Designing a nanobody against RNA polymerase subunit alpha

The target is the alpha subunit of DNA-directed RNA polymerase from Lachnospiraceae, or possibly one domain of it. The site is mostly helical and combines hydrophobic side chains with acidic and basic ones.

Target sequence: MRNIKDSTFPENILEEIGINKVSEKKIDYSRLTDDQVNGLLYAISQMKRRDSIILLCRYEDKMTYKEIGERFSITSERVLQLVAKGLRKLRHPVRYCYIIWGYETYTQMLSERRMQLAALKREEIEKSGSDILQTDVSVLQLTIRTWNILNRNGIHTLGELISILAEDKEGLGIRIGRNSLSEVVCKLEELGLLSDC

Starting nanobody (VHH), 123 residues: QVQLQESGGGLVQAGGSLRLSCTASGRTFGIYRMGWFRQAPGKDREFVAAISMGGGSTDNAGSVKGRFTISRDNAKNTVYLQMNSLKPEDTAVYYCAARDLLDPLRRGRYQYWGQGTQVTVSS

Co-folded model of the target and the binder:
């Protein structure tokens, strides 16, 4: 294993994470694209701010644990624990996929997967021979509270629900609370039935 | 939020040297990666040099490698650009910029910019 003092950022932190040992897709630690470097920085930024700064102090600025400890008024042993914890968090696919693929690329992959899942869910609903808009709102699998609100207002189909929300985006006329409105909007978006506006 | 102010620009003969300074006010300076950019008349703004928040890592554009040196003094909230062996093509407005690496939604973009200082290199 190479000494951390002999490697530069980002190769040094990638070797410590060991991405190629946990991922099927291998990357060249010495030849990251700009998108992959941005992915690494994004993955680091998802942690608590102090922990993210400590990782950069260690690997980009090559500070010793003692130097970092002095800066943050903590022991060098505590710095070592926080660095180890940060590396463990980066070994999770939720974070390292941004490094493997790059920020823009992986974000696009997630968006495409979301759109594919929405299309599959719509196809599944439509297999029963019904137009999606005439399908009962029960397909949304809403909480009992939210389902009851829709039913007491005579809203039984997805088409009725969409039409009412188009005329009254805040749901004031049906007296729907903020949490129930958020739930309904989220479920409709999962099916691709609301525009992103 | 950080506010940046450049100084040290001016007129200099080709082959000469100049040292630019950029002083920060506001939030803690030591959490920002700092950079220098320049823009010649009629051209796009271009990257010159960058330095990590602790000063342990630097990056220079190929066109200035070996001639320009970026450094920083976190106690004085100041970043410097030492420019040696100046050429007429180095004539530009030089901008200091700051980037919070932990705000990746800007994807390598610098969020805070100074007003710029003019550097003119005469032949």
């Amino acid at each position: 294993m190479r000494n951390i003092k002999d490697s530069t950022f980002p190769e040094n932190i990638l070797e410590e994470i060991g991405i190629n040992k946990v991922s099927e897709k291998k990357i060249d630690y010495s030849r990251l694209t700009d998108d992959q470097v941005n992915g690494l920085l994004y993955a680091i930024s998802q942690m608590k701010r102090r922990d993210s700064i400590i990782l950069l102090c260690r690997y980009e600025d090559k500070m010793t644990y003692k130097e970092i400890g002095e800066r943050f008024s903590i022991t060098s042993e505590r710095v070592l624990q926080l660095v180890a914890k940060g590396l463990r968090k980066l070994r999770h696919p939720v974070r390292y996929c941004y490094i493997i693929w790059g920020y823009e690329t992986y974000t696009q992959m997630l968006s495409e997967r979301r759109m594919q899942l929405a299309a599959l869910k719509r196809e599944e609903i439509e297999k029963s021979g019904s137009d999606i808009l005439q399908t009962d709102v029960s397909v949304l699998q809403l909480t009992i509270r939210t389902w009851n609100i829709l039913n007491r207002n005579g809203i039984h189909t997805l088409g009725e629900l969409i039409s009412i929300l188009a005329e009254d985006k805040e749901g004031l006329g049906i007296r729907i609370g903020r949490n129930s409105l958020s739930e309904v909007v989220c479920k409709l978006e999962e099916l691709g039935l609301l525009s992103d506006c | 939020q950080v506010q940046l102010q450049e100084s040290g620009g001016g007129l200099v003969q080709a082959g000469g040297s100049l040292r630019l300074s950029c002083t920060a006010s506001g939030r803690t300076f030591g959490i920002y990666r700092m950079g220098w950019f320049r823009q010649a008349p009629g051209k796009d703004r271009e990257f010159v040099a960058a330095i990590s928040m602790g000063g342990g890592s630097t990056d220079n554009a190929g066109s200035v490698k070996g001639r320009f040196t970026i450094s920083r003094d976190n106690a004085k909230n100041t970043v410097y650009l030492q420019m040696n062996s100046l050429k007429p093509e180095d004539t530009a407005v030089y901008y200091c910029a700051a980037r919070d690496l932990l705000d990746p939604l800007r994807r390598g973009r610098y969020q805070y910019w100074g007003q710029g200082t003019q550097v003119t290199v005469s032949s």

The structures and outcomes described here are all computed predictions, untested by experiment. Numbering is sequential along each chain and follows no antibody scheme. Target residues are always identified as such; the others belong to the nanobody.

In the starting model, S52 and the backbone of G54, G55 and G56, all in CDR2, hydrogen-bond to target D61, while M53 rests against target I53, L56 and C57. In CDR1, R33 forms a salt bridge with target E60. CDR3 pairs D100 with target R49 and adds hydrophobic contacts through L101, L102 and P104. Each design is made from and compared with the baseline, the best sequence so far.

1. Evaluate G30->Y/S52->K/G54->M: better binder, worse binder, or equivalent? Prediction: A much worse binder. In the baseline, the G30 backbone in CDR1 hydrogen-bonds to target R71, and S52 and G54 bond to target D61. The variant cannot be placed reliably. Lysine complements the acidic patch in charge but may be too long to replace serine, although any of these mutations could be responsible.

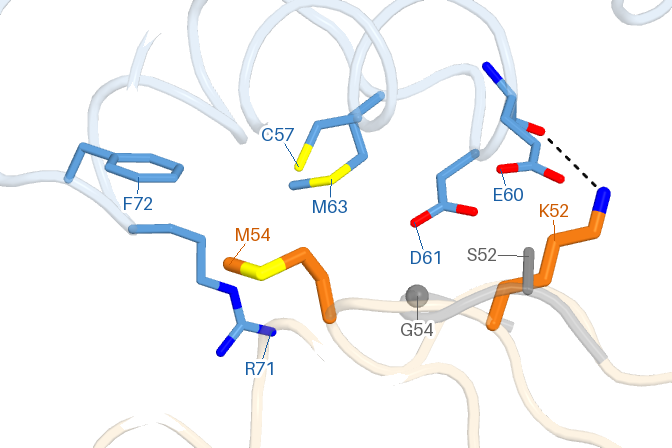
G54->M and S52->K near target C57, E60, D61, M63 and R71, with old side chains gray, new ones orange and target residues blue. Each close-up shows one of several predicted models, with close polar atoms joined by dashes; some don't hold up in repeat predictions, and the text doesn't count them.

2. Would the S52->D/S57->T/R107->N variant bind less well than the baseline? Prediction: Yes, far less well. S52 and S57 originally lie against target E60, while R107 in CDR3 meets target Y103 and E104. No dependable arrangement emerges for the variant. One plausible cause is repulsion between the new aspartate and target E60 and D61.

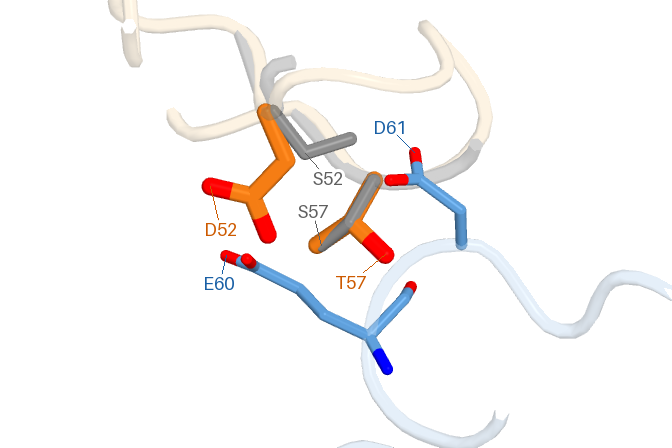
S52->D and S57->T overlaid on the baseline pose, with target E60 and D61.

3. Where does I31->F/L102->Y land relative to the baseline? Prediction: Below it. I31 in CDR1 only grazes target R49 and I53, whereas L102 nestles among target S45, S52, I53 and L56. The position of the doubly aromatic variant is uncertain, so contacts cannot explain the drop.

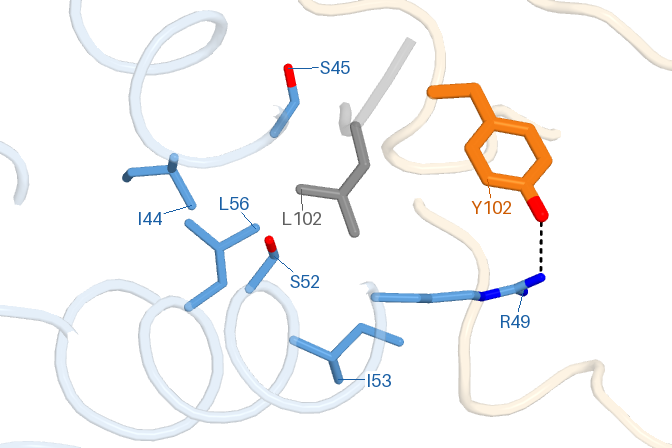
L102->Y with target I44, S45, R49, S52, I53 and L56.

4. Does S52->H/M53->T/R99->W improve binding? Prediction: No, it makes binding much worse. The mutations replace the serine that bonds to target D61, the methionine on the hydrophobic patch, and a CDR3 arginine that skims target N38 and L41. The new contacts are unresolved. Histidine may crowd CDR2, and threonine may fall short of the surface methionine covers.

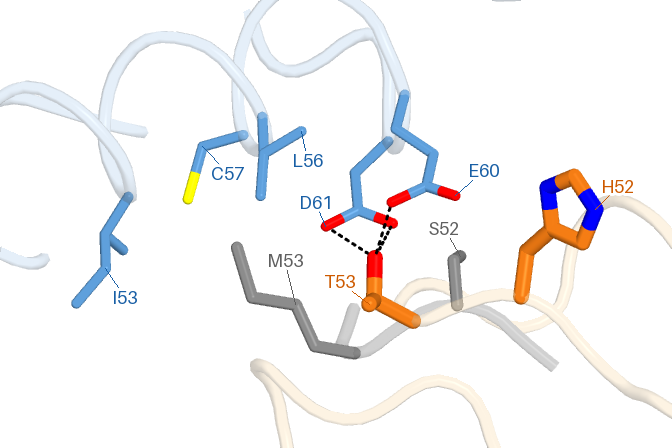
M53->T and S52->H with target I53, L56, C57, E60 and D61.

5. Is binding gained or reduced with G56->R/P104->M? Prediction: Reduced. In the baseline, the G56 backbone bonds to target D61 and P104 leans on target Y42; the variant has no trustworthy placement. Glycine permits unusual backbone angles and proline restricts them, so replacing either could reshape a loop.

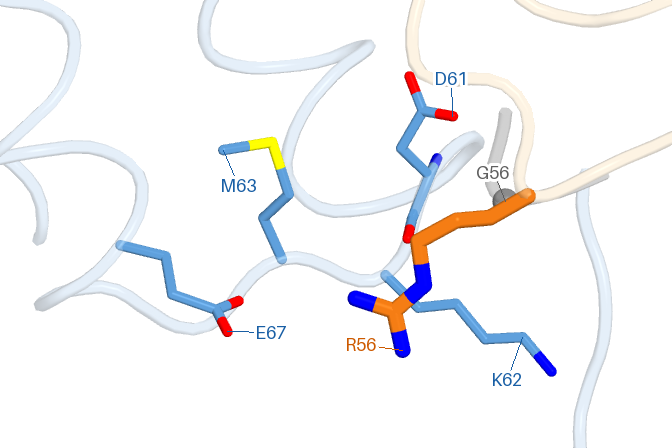
G56->R with target D61, K62, M63 and E67.

6. Evaluate S57->M/L101->V: better binder, worse binder, or equivalent? Prediction: Equivalent. M57 keeps the contact with target E60 and extends to target F9. The shorter V101 gives up leucine's packing against target L41 and only brushes target L56. The gain and loss may cancel, and neither mutation is kept.

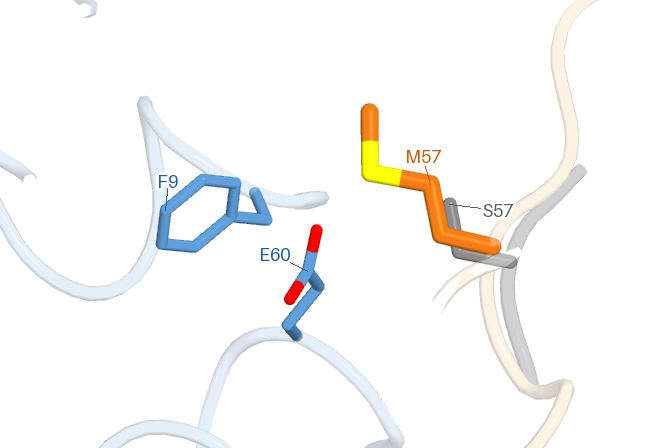
S57->M with target F9 and E60.

7. Would the M53->F/P104->L/R107->N variant bind less well than the baseline? Prediction: Yes, by a wide margin. These positions originally touch the hydrophobic patch around target I53 and the rings of target Y42 and Y103. The variant finds no clear fit. A rigid phenyl ring may suit position 53 less than flexible methionine does, but its effect cannot be separated from the CDR3 mutations.

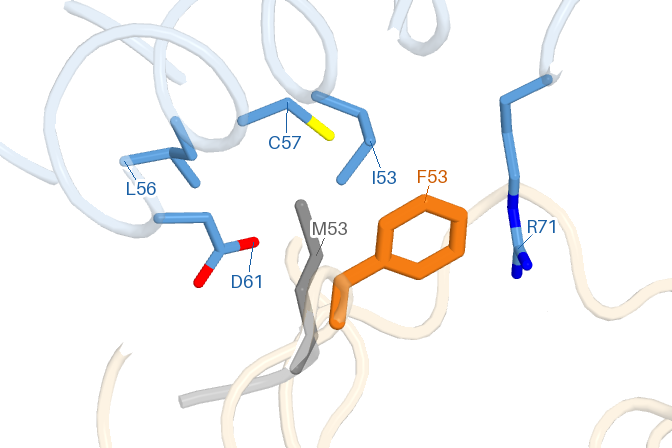
M53->F with target I53, L56, C57, D61 and R71.

8. Where does G54->D/L101->I land relative to the baseline? Prediction: Far below it. Beforehand, G54 bonds to target D61 and L101 lies against target L41 and L56; afterwards the geometry is uncertain. A carboxylate next to target D61 would probably be repelled, and isoleucine's different branching might add to the cost.

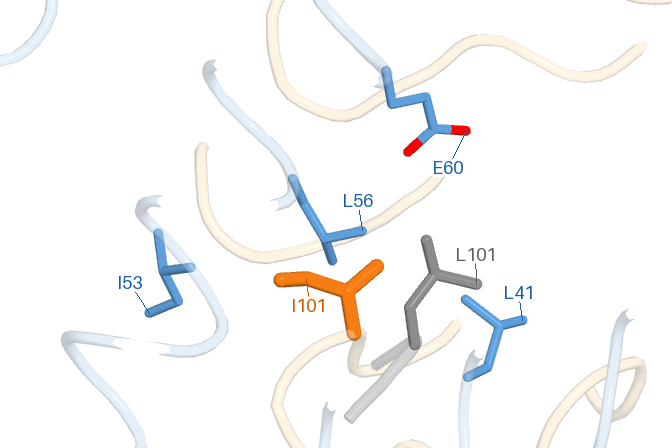
L101->I overlaid on the baseline pose, with target L41, I53, L56 and E60.

9. Does I31->D/R33->Y/G55->Y improve binding? Prediction: No, it weakens binding greatly. Tyrosine cannot reproduce the salt bridge from R33 to target E60, and a ring at position 55 may distort the turn around target D61. D31 also brings charge near target I53. With no reliable model of this complex, these remain possible causes.

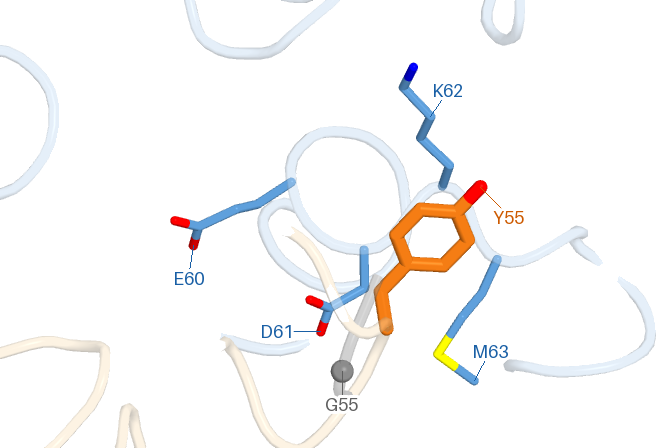
G55->Y with target E60, D61, K62 and M63.

10. Is binding gained or reduced with I31->R/G56->E? Prediction: Sharply reduced. The variant's placement is unclear, but the baseline suggests trouble between like charges. Arginine replaces an isoleucine close to target R49, and glutamate replaces a glycine bonded to target D61.

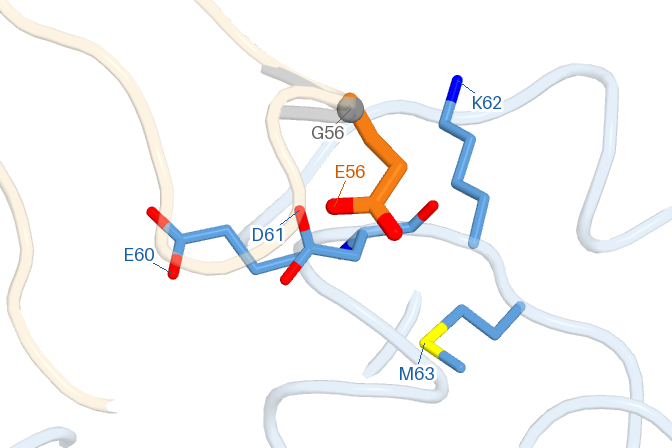
G56->E overlaid on the baseline pose, with target E60, D61, K62 and M63.

11. Evaluate G30->K/L102->I/L105->Y: better binder, worse binder, or equivalent? Prediction: Equivalent. K30 loses the backbone bond to target R71, I102 trades leucine's packing for a light touch on target S45 and R49, and L101 leaves target L41. In return, the previously unengaged position 105 meets target Y103 and hydrogen-bonds to target E104, while the R106 backbone bonds to target N38. CDR3 appears to redistribute its contacts without net benefit, so the baseline stands.

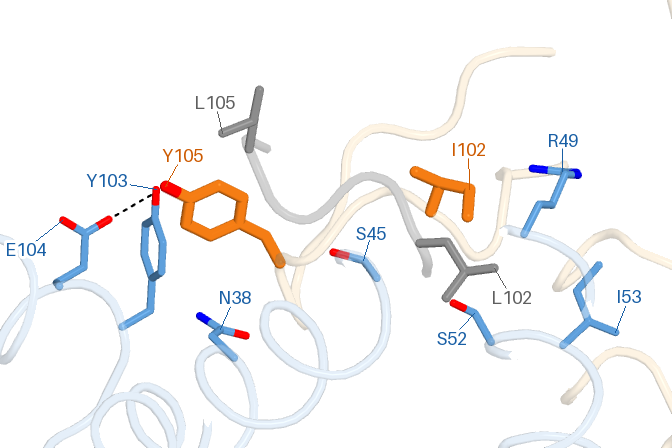
L102->I and L105->Y with target N38, S45, R49, Y103 and E104.

12. Would the G30->N/G55->A/D100->E variant bind less well than the baseline? Prediction: Yes, far less well. The original residues make polar contacts with target R71, D61 and R49, respectively, and their replacements cannot be located with confidence. Even modest mutations can upset geometry: alanine may strain the CDR2 turn, and the longer glutamate may misalign the salt bridge.

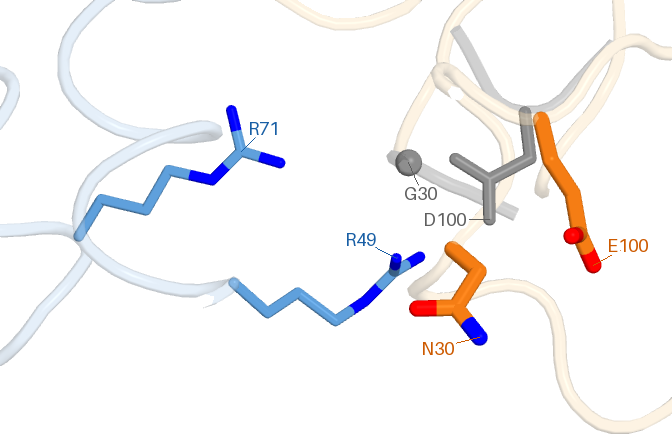
G30->N and D100->E overlaid on the baseline pose, with target R49 and R71.

13. Where does G56->D/S57->P land relative to the baseline? Prediction: Far below it. G56 and S57 normally sit against target D61 and E60, and the variant yields no convincing complex. Aspartate adds negative charge beside this acidic pair, while proline removes a backbone NH and stiffens the loop. Either could disrupt CDR2.

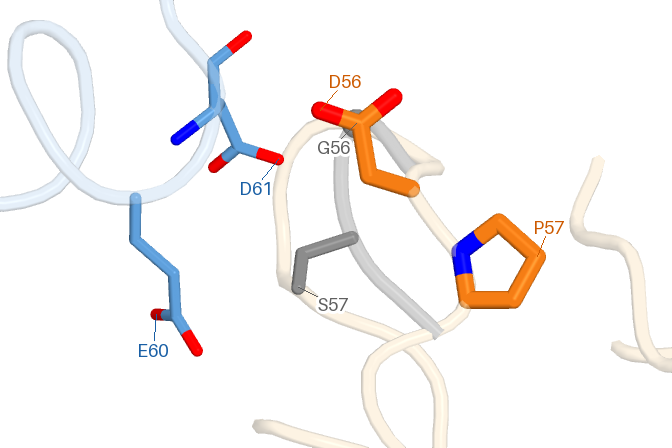
G56->D and S57->P overlaid on the baseline pose, with target E60 and D61.

14. Does I31->Y/L102->Y improve binding? Prediction: No, it is roughly neutral. Y31 turns a marginal contact into packing against target I53 and R71. Y102 exchanges leucine's contacts for target R49, resting on it and hydrogen-bonding to its backbone. S57 gains a bond to the backbone of target E60, but L101 loses target L41. Design 3 differs only in having F31, so the hydroxyl at that position seems helpful alongside Y102. The starting sequence remains the baseline.

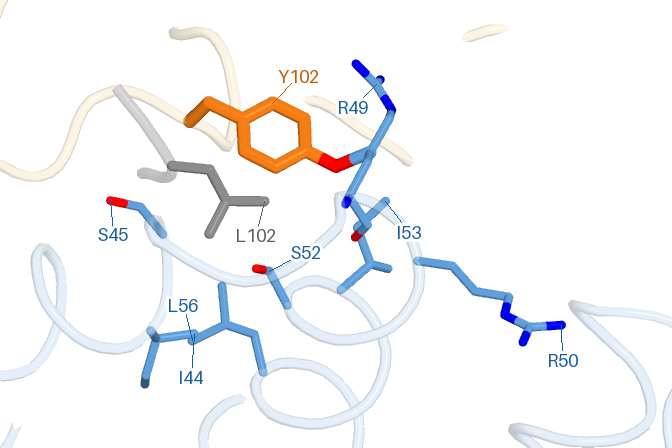
L102->Y with target S45, R49, R50, S52, I53 and L56.

15. Is binding gained or reduced with S52->T/L101->A/P104->K? Prediction: Neither; it is about unchanged. T52 preserves serine's contacts with target E60 and D61, probably because it too is small and carries a hydroxyl. A101 scarcely reaches target L56, and L102 loses target S45 and L56. K104 may compensate by spanning target Y42 and Y103. None of these mutations is carried forward.

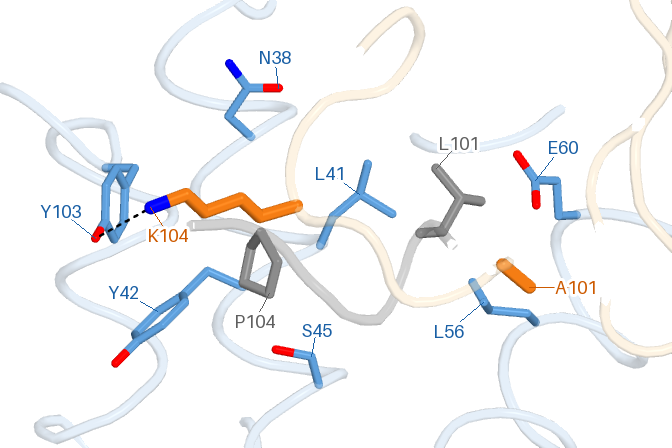
P104->K and L101->A with target L41, Y42, L56 and Y103.

16. Evaluate G54->F/L105->G/R109->Q: better binder, worse binder, or equivalent? Prediction: A better binder. F54 retains the backbone bond to target D61 and lays its ring against target C57, D61, M63 and R71, a surface that glycine has no side chain to cover. New hydrogen bonds link the M53 backbone to target D61 and S57 to the backbone of target E60. Positions 105 and 109 in CDR3 make no lasting contact before or after, so F54 is the likeliest contributor, though it is not tested alone. All three mutations enter the baseline.

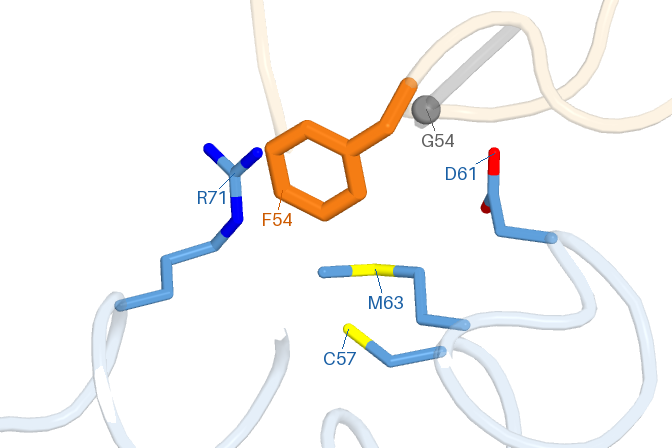
G54->F with target C57, D61, M63 and R71.

17. Would the I31->T/R107->L variant bind less well than the baseline? Prediction: No, it would bind better. In the current baseline, R107 rests against target N38. L107 keeps that contact and adds target Y42 and Y103, whose aromatic faces suit a hydrophobic side chain. T31, like isoleucine, only grazes target R49 and I53. The contacts point toward L107, but a contribution from T31 cannot be excluded. Both mutations are kept.

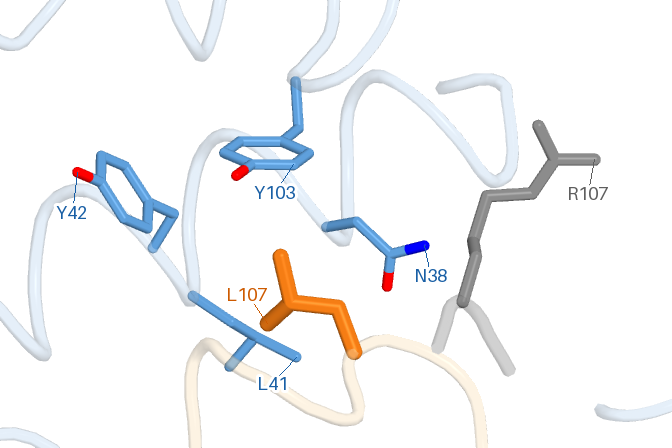
R107->L with target N38, L41, Y42 and Y103, the old nanobody overlaid on the new pose.

18. Where does S57->E/R99->I/G108->V land relative to the baseline? Prediction: Below it. E57 swaps serine's bond to target E60 for contact with target D61 and a salt bridge to target K62. In CDR3, I99 loses arginine's faint contacts, while V108 settles against target D34 and N38. The nanobody shifts, gaining contacts around target E60 and D61, but D100 parts from target R49 and L102 from target I44 and I53. These losses seem to outweigh the new interactions, and the mutations are dropped.

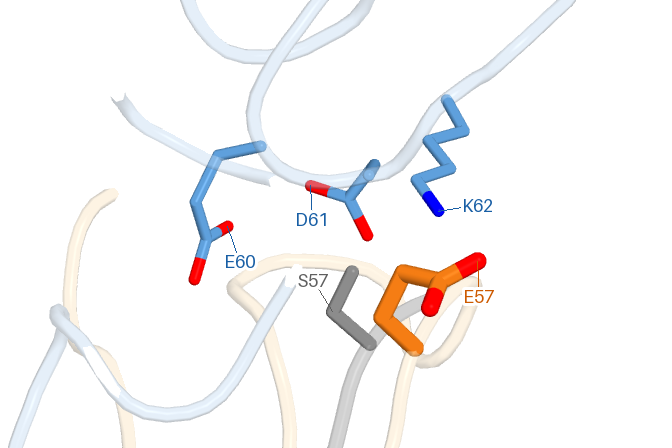
S57->E with target E60, D61 and K62.

The best design overall is design 17, which carries I31->T/G54->F/L105->G/R107->L/R109->Q. It is predicted to bind far better than the starting nanobody, and confidence in its modelled interface is moderate.

Final sequence: QVQLQESGGGLVQAGGSLRLSCTASGRTFGTYRMGWFRQAPGKDREFVAAISMFGGSTDNAGSVKGRFTISRDNAKNTVYLQMNSLKPEDTAVYYCAARDLLDPGRLGQYQYWGQGTQVTVSS

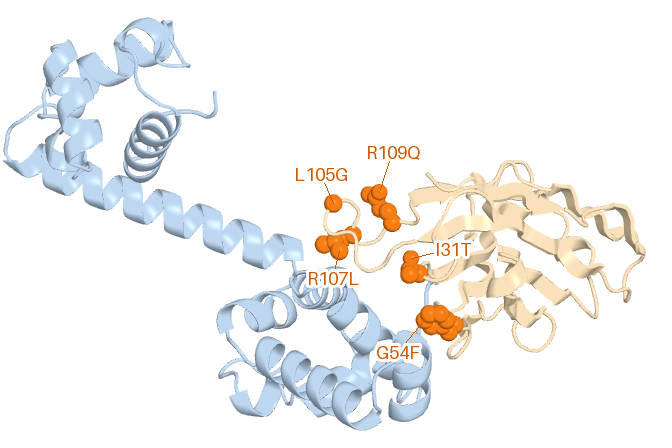
The whole final complex, with the target pale blue, the nanobody pale orange and side chains that differ from the start as orange spheres.

Against this target, the predictions favor a polar anchor with hydrophobic packing around it. The anchor engages target E60 and D61 through a positive R33, a small hydroxyl side chain at position 52, the backbone of residues 53 to 56, and S57. Beside it, the favored residues are a flexible methionine at 53 and an aromatic ring at 54 that reaches target C57, M63 and R71. In CDR3, they are D100 opposite target R49, leucines at 101 and 102 around target L56, P104 on target Y42, and a leucine at 107 against target Y42 and Y103. Positions 101, 102 and 104 accept some alternatives when other contacts are gained, though without net improvement.

The predictions disfavor acidic residues in CDR2, large side chains at 52, replacement of the glycines at 55 and 56, and new contacts that pull D100 and L102 from their partners. Every design changes several residues at once, so these preferences are inferred from combinations.